Substitutions in a minibinder against an NFACT RNA-binding domain-containing protein

The target is an NFACT RNA-binding domain-containing protein from Opisthokonta.

Target sequence: MYTAYDPPVTIYMGRDKVENEDLIKYAWPQDVWFHVDKLSSAHVYLRLPECIASWESIPEPLLIDCAQLVKANSIEGNKKDNLTIIYTPGSNLKVKRIYVPKRENPIVNRLNKTKVEREVDHEAERIERIKKENVVKRAAAAQKKKADAELAKAREAEKVARSYDSLFSHDDYEDDGQKKSIRELEDDFM

Starting binder sequence: SFMAQFVRNEEDLRFYRLLRRLFRRRYRRARRRAAEAGEELDLEDVRDYLRMLRLMFEDHLAQRDQ

The two are predicted to dock like this:
Amino acid sequence: MYTAYDPPVTIYMGRDKVENEDLIKYAWPQDVWFHVDKLSSAHVYLRLPECIASWESIPEPLLIDCAQLVKANSIEGNKKDNLTIIYTPGSNLKVKRIYVPKRENPIVNRLNKTKVEREVDHEAERIERIKKENVVKRAAAAQKKKADAELAKAREAEKVARSYDSLFSHDDYEDDGQKKSIRELEDDFM
Amino acid sequence: SFMAQFVRNEEDLRFYRLLRRLFRRRYRRARRRAAEAGEELDLEDVRDYLRMLRLMFEDHLAQRDQ
């Protein structure tokens, strides 16, 4: 596990075949995968923080850090200049490329100083993320239910006020056929 | 398929199935998003993604043979 950028961003590199499978199997939607194009490669995963809203908005210094880390840890790729590194987000099928002319030792050495060899249970981290997201989802749903209930009360009060107004006018039969057809459309779409 | 012909054991089969399941899930999502936006899915993006998955499977095979 490596750390880069300010505020700090976590970068994973699979230690072995087993961790590489776990990183894929338990990937987060905000994980971005890096690999040397057309060669055998180390597997590097950037876990985007909330402050980077889109994989298309990754700051170039962070992209360069990930690309250098991939190159430096790839057996053949480390020996070659003029590499293309491909990267793709967990959320779609798009692939982008970043060009690495040569290994930049100041970058690689800085990243290596952040290295922490920690056993990470990627399944447990995914479960914990989902639990936290579910808490946020439940809170948002409860707030929406409250807002919908308040709106319904306001609409009912307005309806009652209009009802009093119609008591003082001659009867026009109100046609609610439009409400019925909207409900039918909603049912068809839902 | 290309990857399936190199499967020799349970470990290879598990990893192949993982990559296939990952691709199918992401492909369905990408197709749905494109349809919702009134766009067509770019087949070059799909091909690039599959090529990346092939590279990752080849890395797995190389580690098996060490």

All structures and binding outcomes described here are computed predictions, not measurements.

Q: The first mutant changes the binder's A to Y at position 62, in helix 3, where alanine has no steady target contact. How does it compare with the start?

A: It ranks about the same, so the starting design is kept. The tyrosine only grazes target I75, probably too lightly to matter.

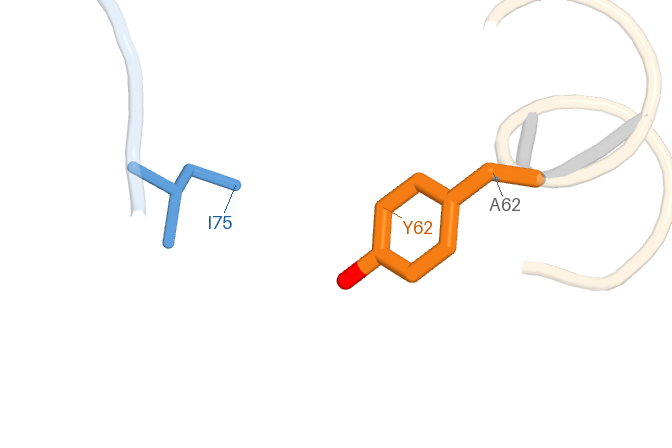
A to Y at position 62 near target I75, with the old side chain gray, the new one orange and target residues blue. These views use one predicted model apiece and draw its polar contacts as dashes; the text follows the consensus of the predictions, so the two can differ.

Q: What follows from Y to V at position 49 and E to M at position 58, both in helix 3? Binder Y49 rests against target T88, L93 and V95, while E58 has no lasting contact.

A: This mutant outperforms the start in silico and becomes the best design so far. V49 keeps only L93 and M58 makes no steady contact, but binder R47 and L50 now meet L185 and E186 in the target's C-terminal tail. A smaller residue at 49 may let the helix settle differently, though neither substitution is tested alone.

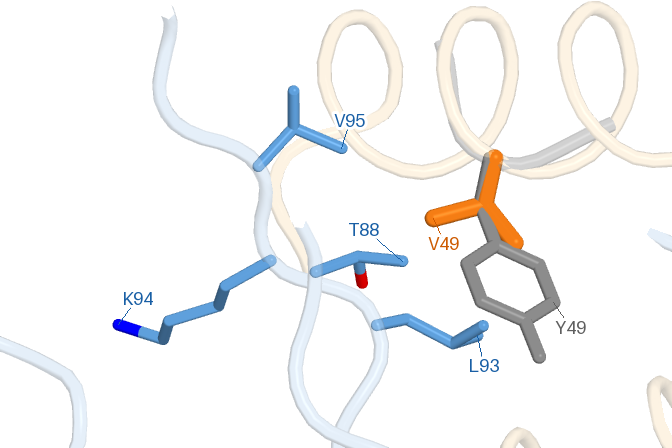
Y to V at position 49, with target T88, L93, K94 and V95.

Q: Next come L to M at position 50 and M to I at position 52, in helix 3, plus Q to V at position 66, the binder's end. L50 lies against target L185, E186, F189 and M190, M52 against W33, F34, H35, I86 and T88, and Q66 is free. What happens?

A: The mutant ranks far worse and is dropped. The binder shifts, M50 and V66 have no steady contacts, and I52 touches target W33, T88 and V95. Branched isoleucine may lack methionine's reach across the target's strands, but the loss at 50 could also contribute.

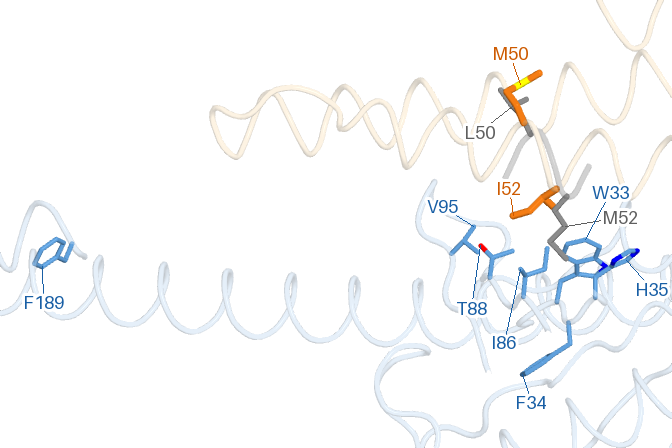
M to I at position 52 and L to M at position 50, with target W33, H35, T88 and F189 among the residues drawn.

Q: Binder D45, in helix 3, sits against target K94. What does D to E at position 45 do?

A: It underperforms the best design so far in silico and is discarded. E45 still touches K94, while binder Y16 and L41 lose their contacts with the target's tail. The charge is unchanged, and the local contacts do not explain the result.

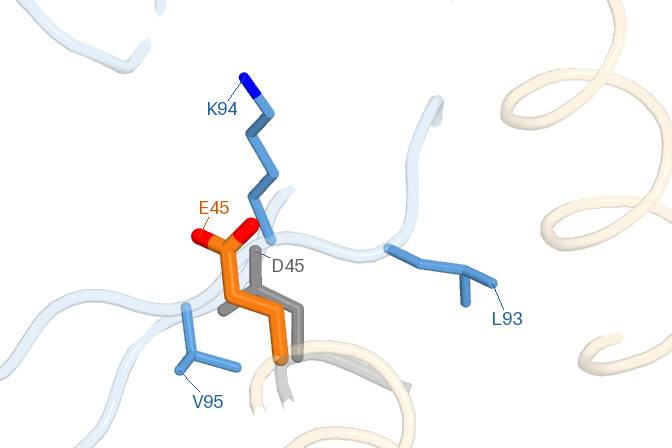
D to E at position 45, beside target L93, K94 and V95.

Q: In helix 2, binder F23 contacts target L93, I182 and E186. How does F to Y at position 23 fare?

A: The mutant is expected to be a weaker binder and is set aside. Y23 retains only L93. The added hydroxyl may be hard to accommodate among the nonpolar groups around the ring.

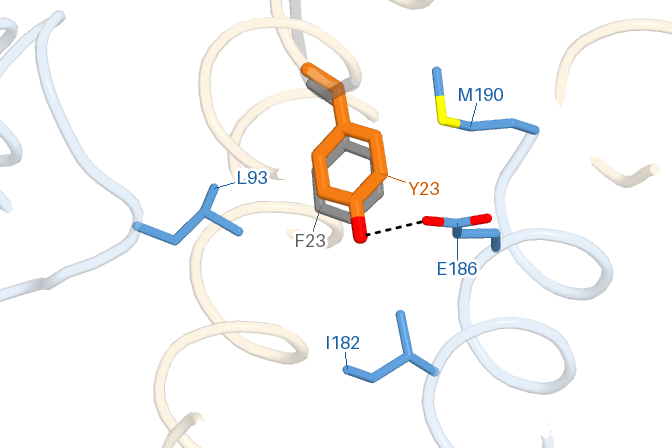
F to Y at position 23, with target L93, I182, E186 and M190.

Q: What about F to M at position 23, together with L to A at position 53 in helix 3? Binder F23 has the contacts just described, and L53 only brushes target W33.

A: The pair ranks far worse and is not kept. In a shifted pose, M23 just reaches target F168 and A53 just reaches F189. Losing the ring against L93 may be costly, and alanine could also weaken packing between the binder's helices.

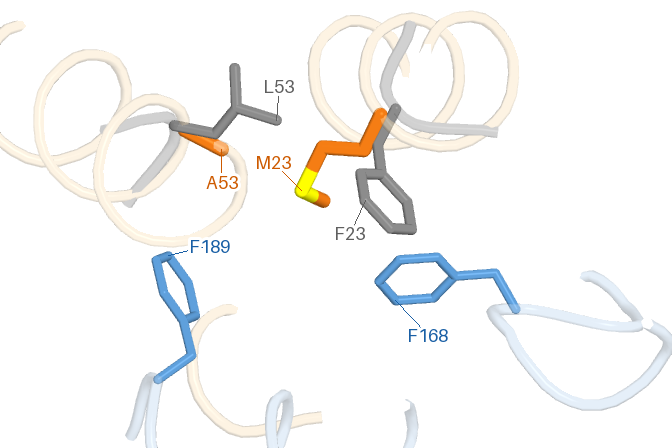
F to M at position 23 and L to A at position 53, with target F168 and F189.

Q: Binder E40, in a loop, touches target Q178, and H60, in helix 3, touches K17. What comes of E to G at position 40 with H to Y at position 60?

A: The ranking is essentially unchanged, and the best design so far stands. G40 gives up Q178, while Y60 lies against K17 as histidine does. Either ring seems able to meet the lysine, although opposing effects could be cancelling.

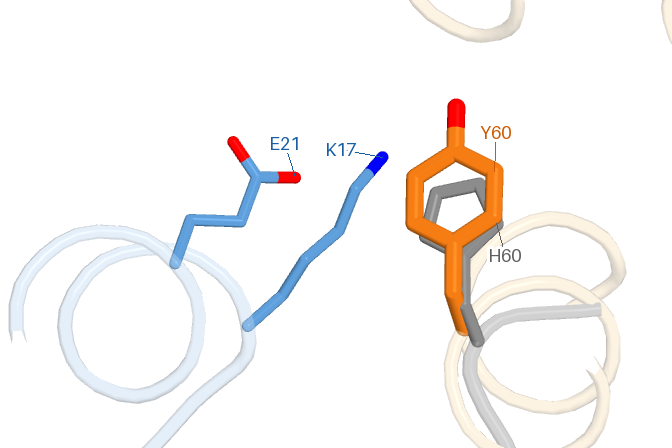
H to Y at position 60, with target K17 and E21.

Q: How do Y to V at position 27, in helix 2, and R to E at position 54, in helix 3, work together? Binder Y27 contacts target L93, K179 and I182, while R54 touches F189 and hydrogen bonds to the backbone of D188.

A: They underperform in silico and are dropped. The pose moves, V27 scarcely reaches L93, and E54 has no steady partner. Valine may be too short to cover L93, and glutamate may be repelled by the acidic tail. The two effects cannot be separated here.

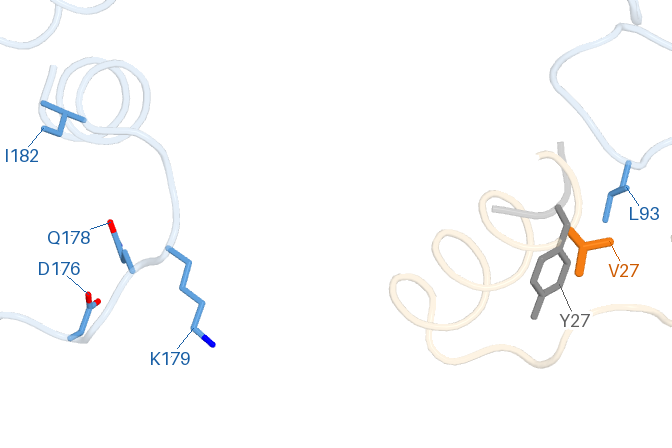
Y to V at position 27, with target L93, K179 and I182 among the residues drawn.

Q: Binder L41, in a loop, touches target Q178 and forms a backbone hydrogen bond with it. Q63, in helix 3, grazes K17 and N20. What is the effect of L to E at position 41 and Q to E at position 63?

A: This mutant ranks worse and is left behind. E63 settles against target K17, but E41 loses Q178, and binder D59 loses its hydrogen bond to S40. Putting a charge in place of the loop's leucine may be the cost.

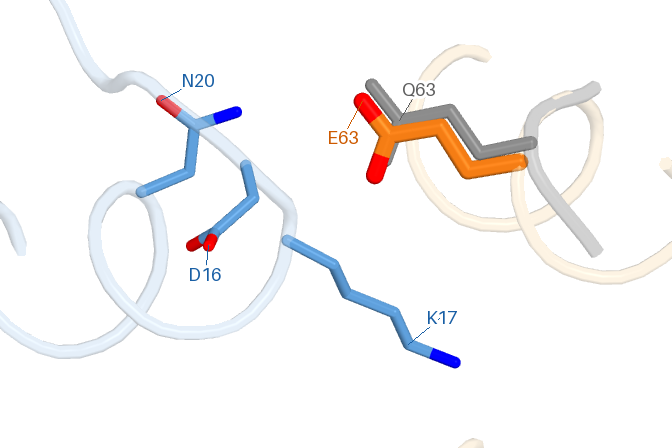
Q to E at position 63, with target D16, K17 and N20.

Q: Suppose Q to E at position 63 comes instead with A to Y at position 62 and V to I at position 7, in an early loop. Binder Q63 skims target K17 and N20, and neither A62 nor V7 has a steady contact. How does this rank?

A: It ranks better and becomes the best design so far, with all three substitutions carried forward. E63 lies against target D16 and K17 and hydrogen bonds to the K17 backbone, while I7 and Y62 make no steady contact. Glutamate plausibly suits the nearby lysine, but its contribution is not isolated.

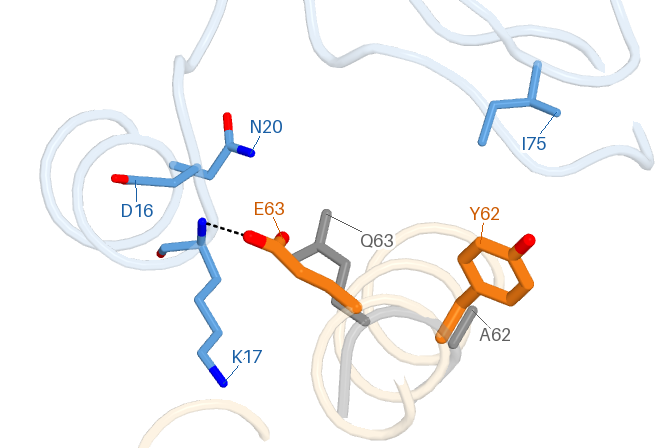
Q to E at position 63 and A to Y at position 62, with target D16, K17, N20 and I75.

Q: Now take R to K at position 20 and F to L at position 23, in helix 2, with D to E at position 59, in helix 3. Binder R20 grazes target E186 and M190, and F23 contacts L93, I182 and E186. D59 hydrogen bonds to H35, H43 and the S41 backbone. What results?

A: The mutant is expected to be a far weaker binder and is discarded. The pose changes, K20 and L23 meet target M190, and E59 ends up near the like charge of E21. Glutamate may be too long for aspartate's hydrogen bond network, though losing the ring at 23 could matter too.

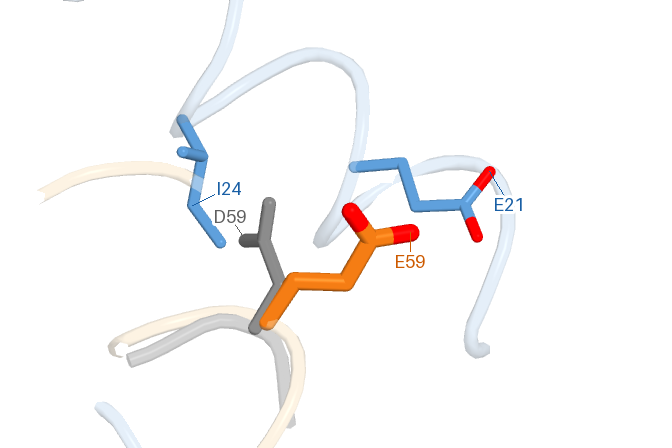
D to E at position 59, with target E21 and I24.

Q: Binder M52, in helix 3, spans target W33, F34, H35, I86 and T88. What does M to V at position 52 do on its own?

A: It underperforms in silico, so methionine stays. V52 reaches only W33 and T88. Like isoleucine earlier, it loses F34, H35 and I86, suggesting that this surface needs a long, flexible side chain.

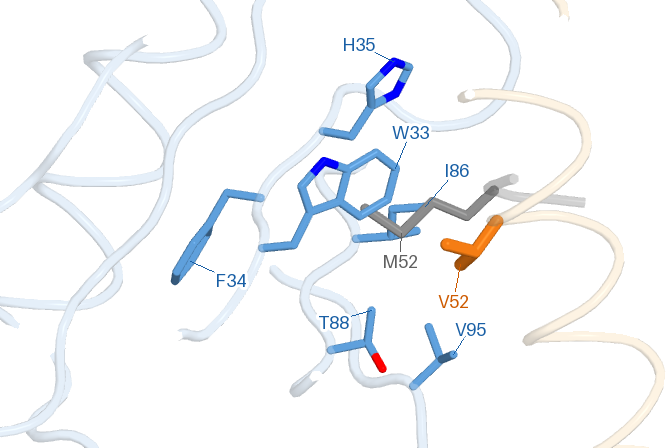
M to V at position 52, with target W33, F34, H35, I86, T88 and V95.

Q: In helix 2, binder R26 hydrogen bonds to target T88 and the backbone of P89 and G90, and rests on G90, N92 and L93. L53, in helix 3, skims W33. How do R to Y at position 26 and L to W at position 53 fare?

A: They rank far worse and are not adopted. Y26 touches target W33, G90 and S91 without those hydrogen bonds, and W53 meets I24 and W33. Binder L18 and L22 lose I24 and W33 respectively, so the bulky rings may displace existing packing while sacrificing arginine's hold on the loop.

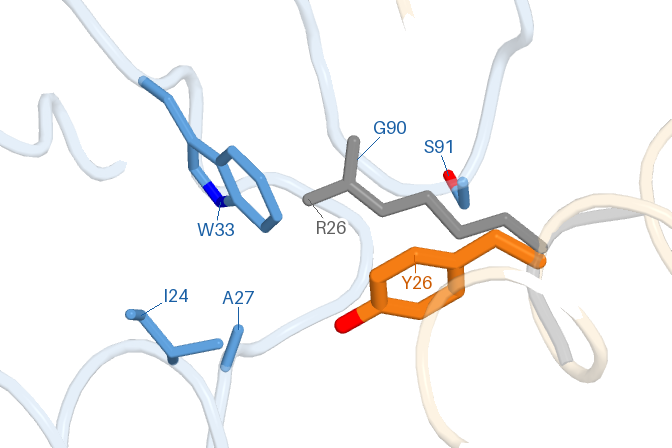
R to Y at position 26, with target I24, A27, W33, G90 and S91.

Q: Consider R to M at position 14 and R to V at position 24, in helix 2, with L to Y at position 50, in helix 3. Binder R14 and R24 form salt bridges with target E21 and E186 respectively, and L50 contacts L185, E186, F189 and M190. What is the outcome?

A: The mutant ranks worse and is dropped. M14 and V24 have no steady contacts, while Y50 touches target L185 and F189 and hydrogen bonds to D188. That bond may not repay the lost salt bridges.

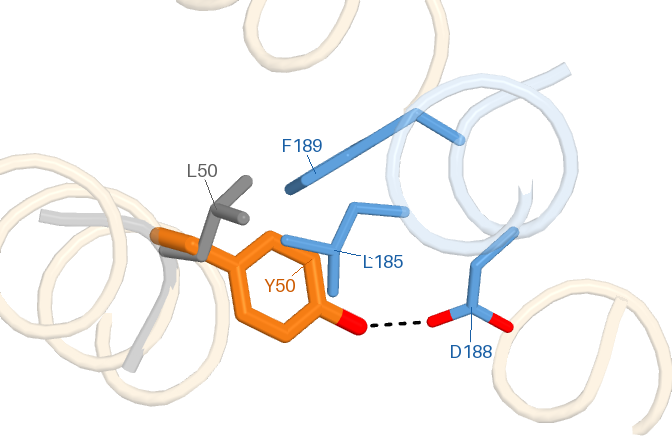
L to Y at position 50, with target L185, D188 and F189.

Q: Binder R54, in helix 3, hydrogen bonds to the backbone of target D188. What does R to M at position 54 bring?

A: This mutant is expected to be a stronger binder and is carried forward. M54 has no steady contact, and binder R24 loses its salt bridge to target E186, but D48 gains I86 and R51 gains K38. Neutral, helix-friendly methionine may help helix 3 sit against the target's strands, though its own contacts offer no explanation.

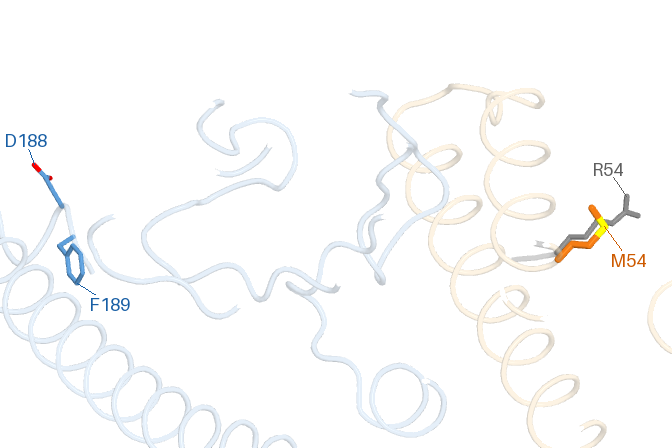
R to M at position 54, with target D188 and F189.

Q: In helix 3, binder D45 touches target K94, while D48 contacts I86 and V95 and forms a salt bridge with R97. What follows from D to I at position 45 and D to Y at position 48?

A: The mutant ranks far worse and is discarded. No reliable binding arrangement emerges, so new contacts cannot be described. Removing both negative charges beside a basic patch is a plausible cause.

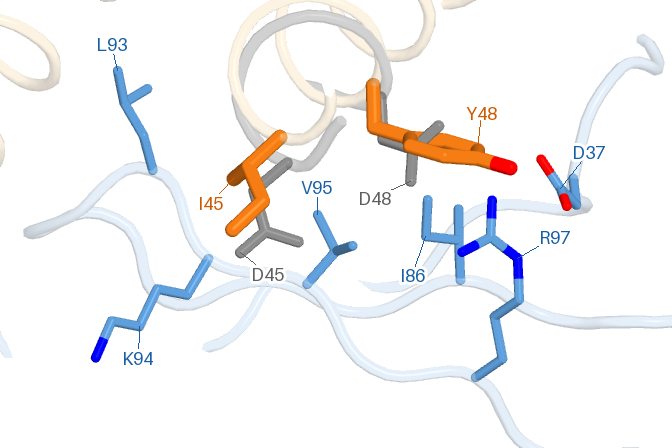
D to Y at position 48 and D to I at position 45, with target I86, K94, V95 and R97 among the residues drawn.

The best design overall carries I7, V49, M54, M58, Y62 and E63. It ranks far better than the start, and its interface is predicted with confidence.

Final binder sequence: SFMAQFIRNEEDLRFYRLLRRLFRRRYRRARRRAAEAGEELDLEDVRDVLRMLMLMFMDHLYERDQ

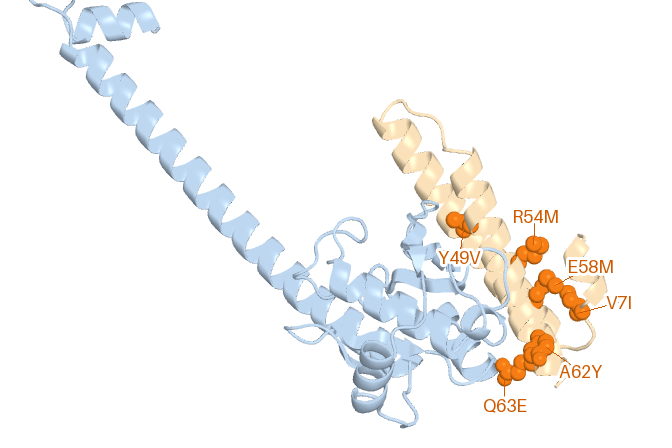
The final complex, with the target pale blue, the binder pale orange and side chains that differ from the start as orange spheres.

On this target, the predictions favor a nonpolar center, with binder F15, L18, L19, L22 and M56 covering target I24 and W33, and a long, flexible M52 reaching W33, H35 and T88. Target L93 is covered by binder F23, Y27, A30 and the small V49. Phenylalanine is preferred at 23, where every mutant with a replacement ranks lower.

Around that center, the favored designs match the target's polar groups. Binder E11 and E63 meet target K17, R14 pairs with E21, and R26 holds the backbone of P89 and G90. Short acidic side chains sit at binder 45 and 48, by target K94 and R97, and at 59, by H35, S41 and H43. Much of this support comes from combined substitutions, so individual roles remain inferred.

The predictions argue against short branched residues at binder 52, lengthening D45, removing the charges at 45 and 48 together, and pairing bulky rings at 26 and 53. Contacts with the target's tail come and go and are absent from the final interface, so they appear a poor foundation for a design.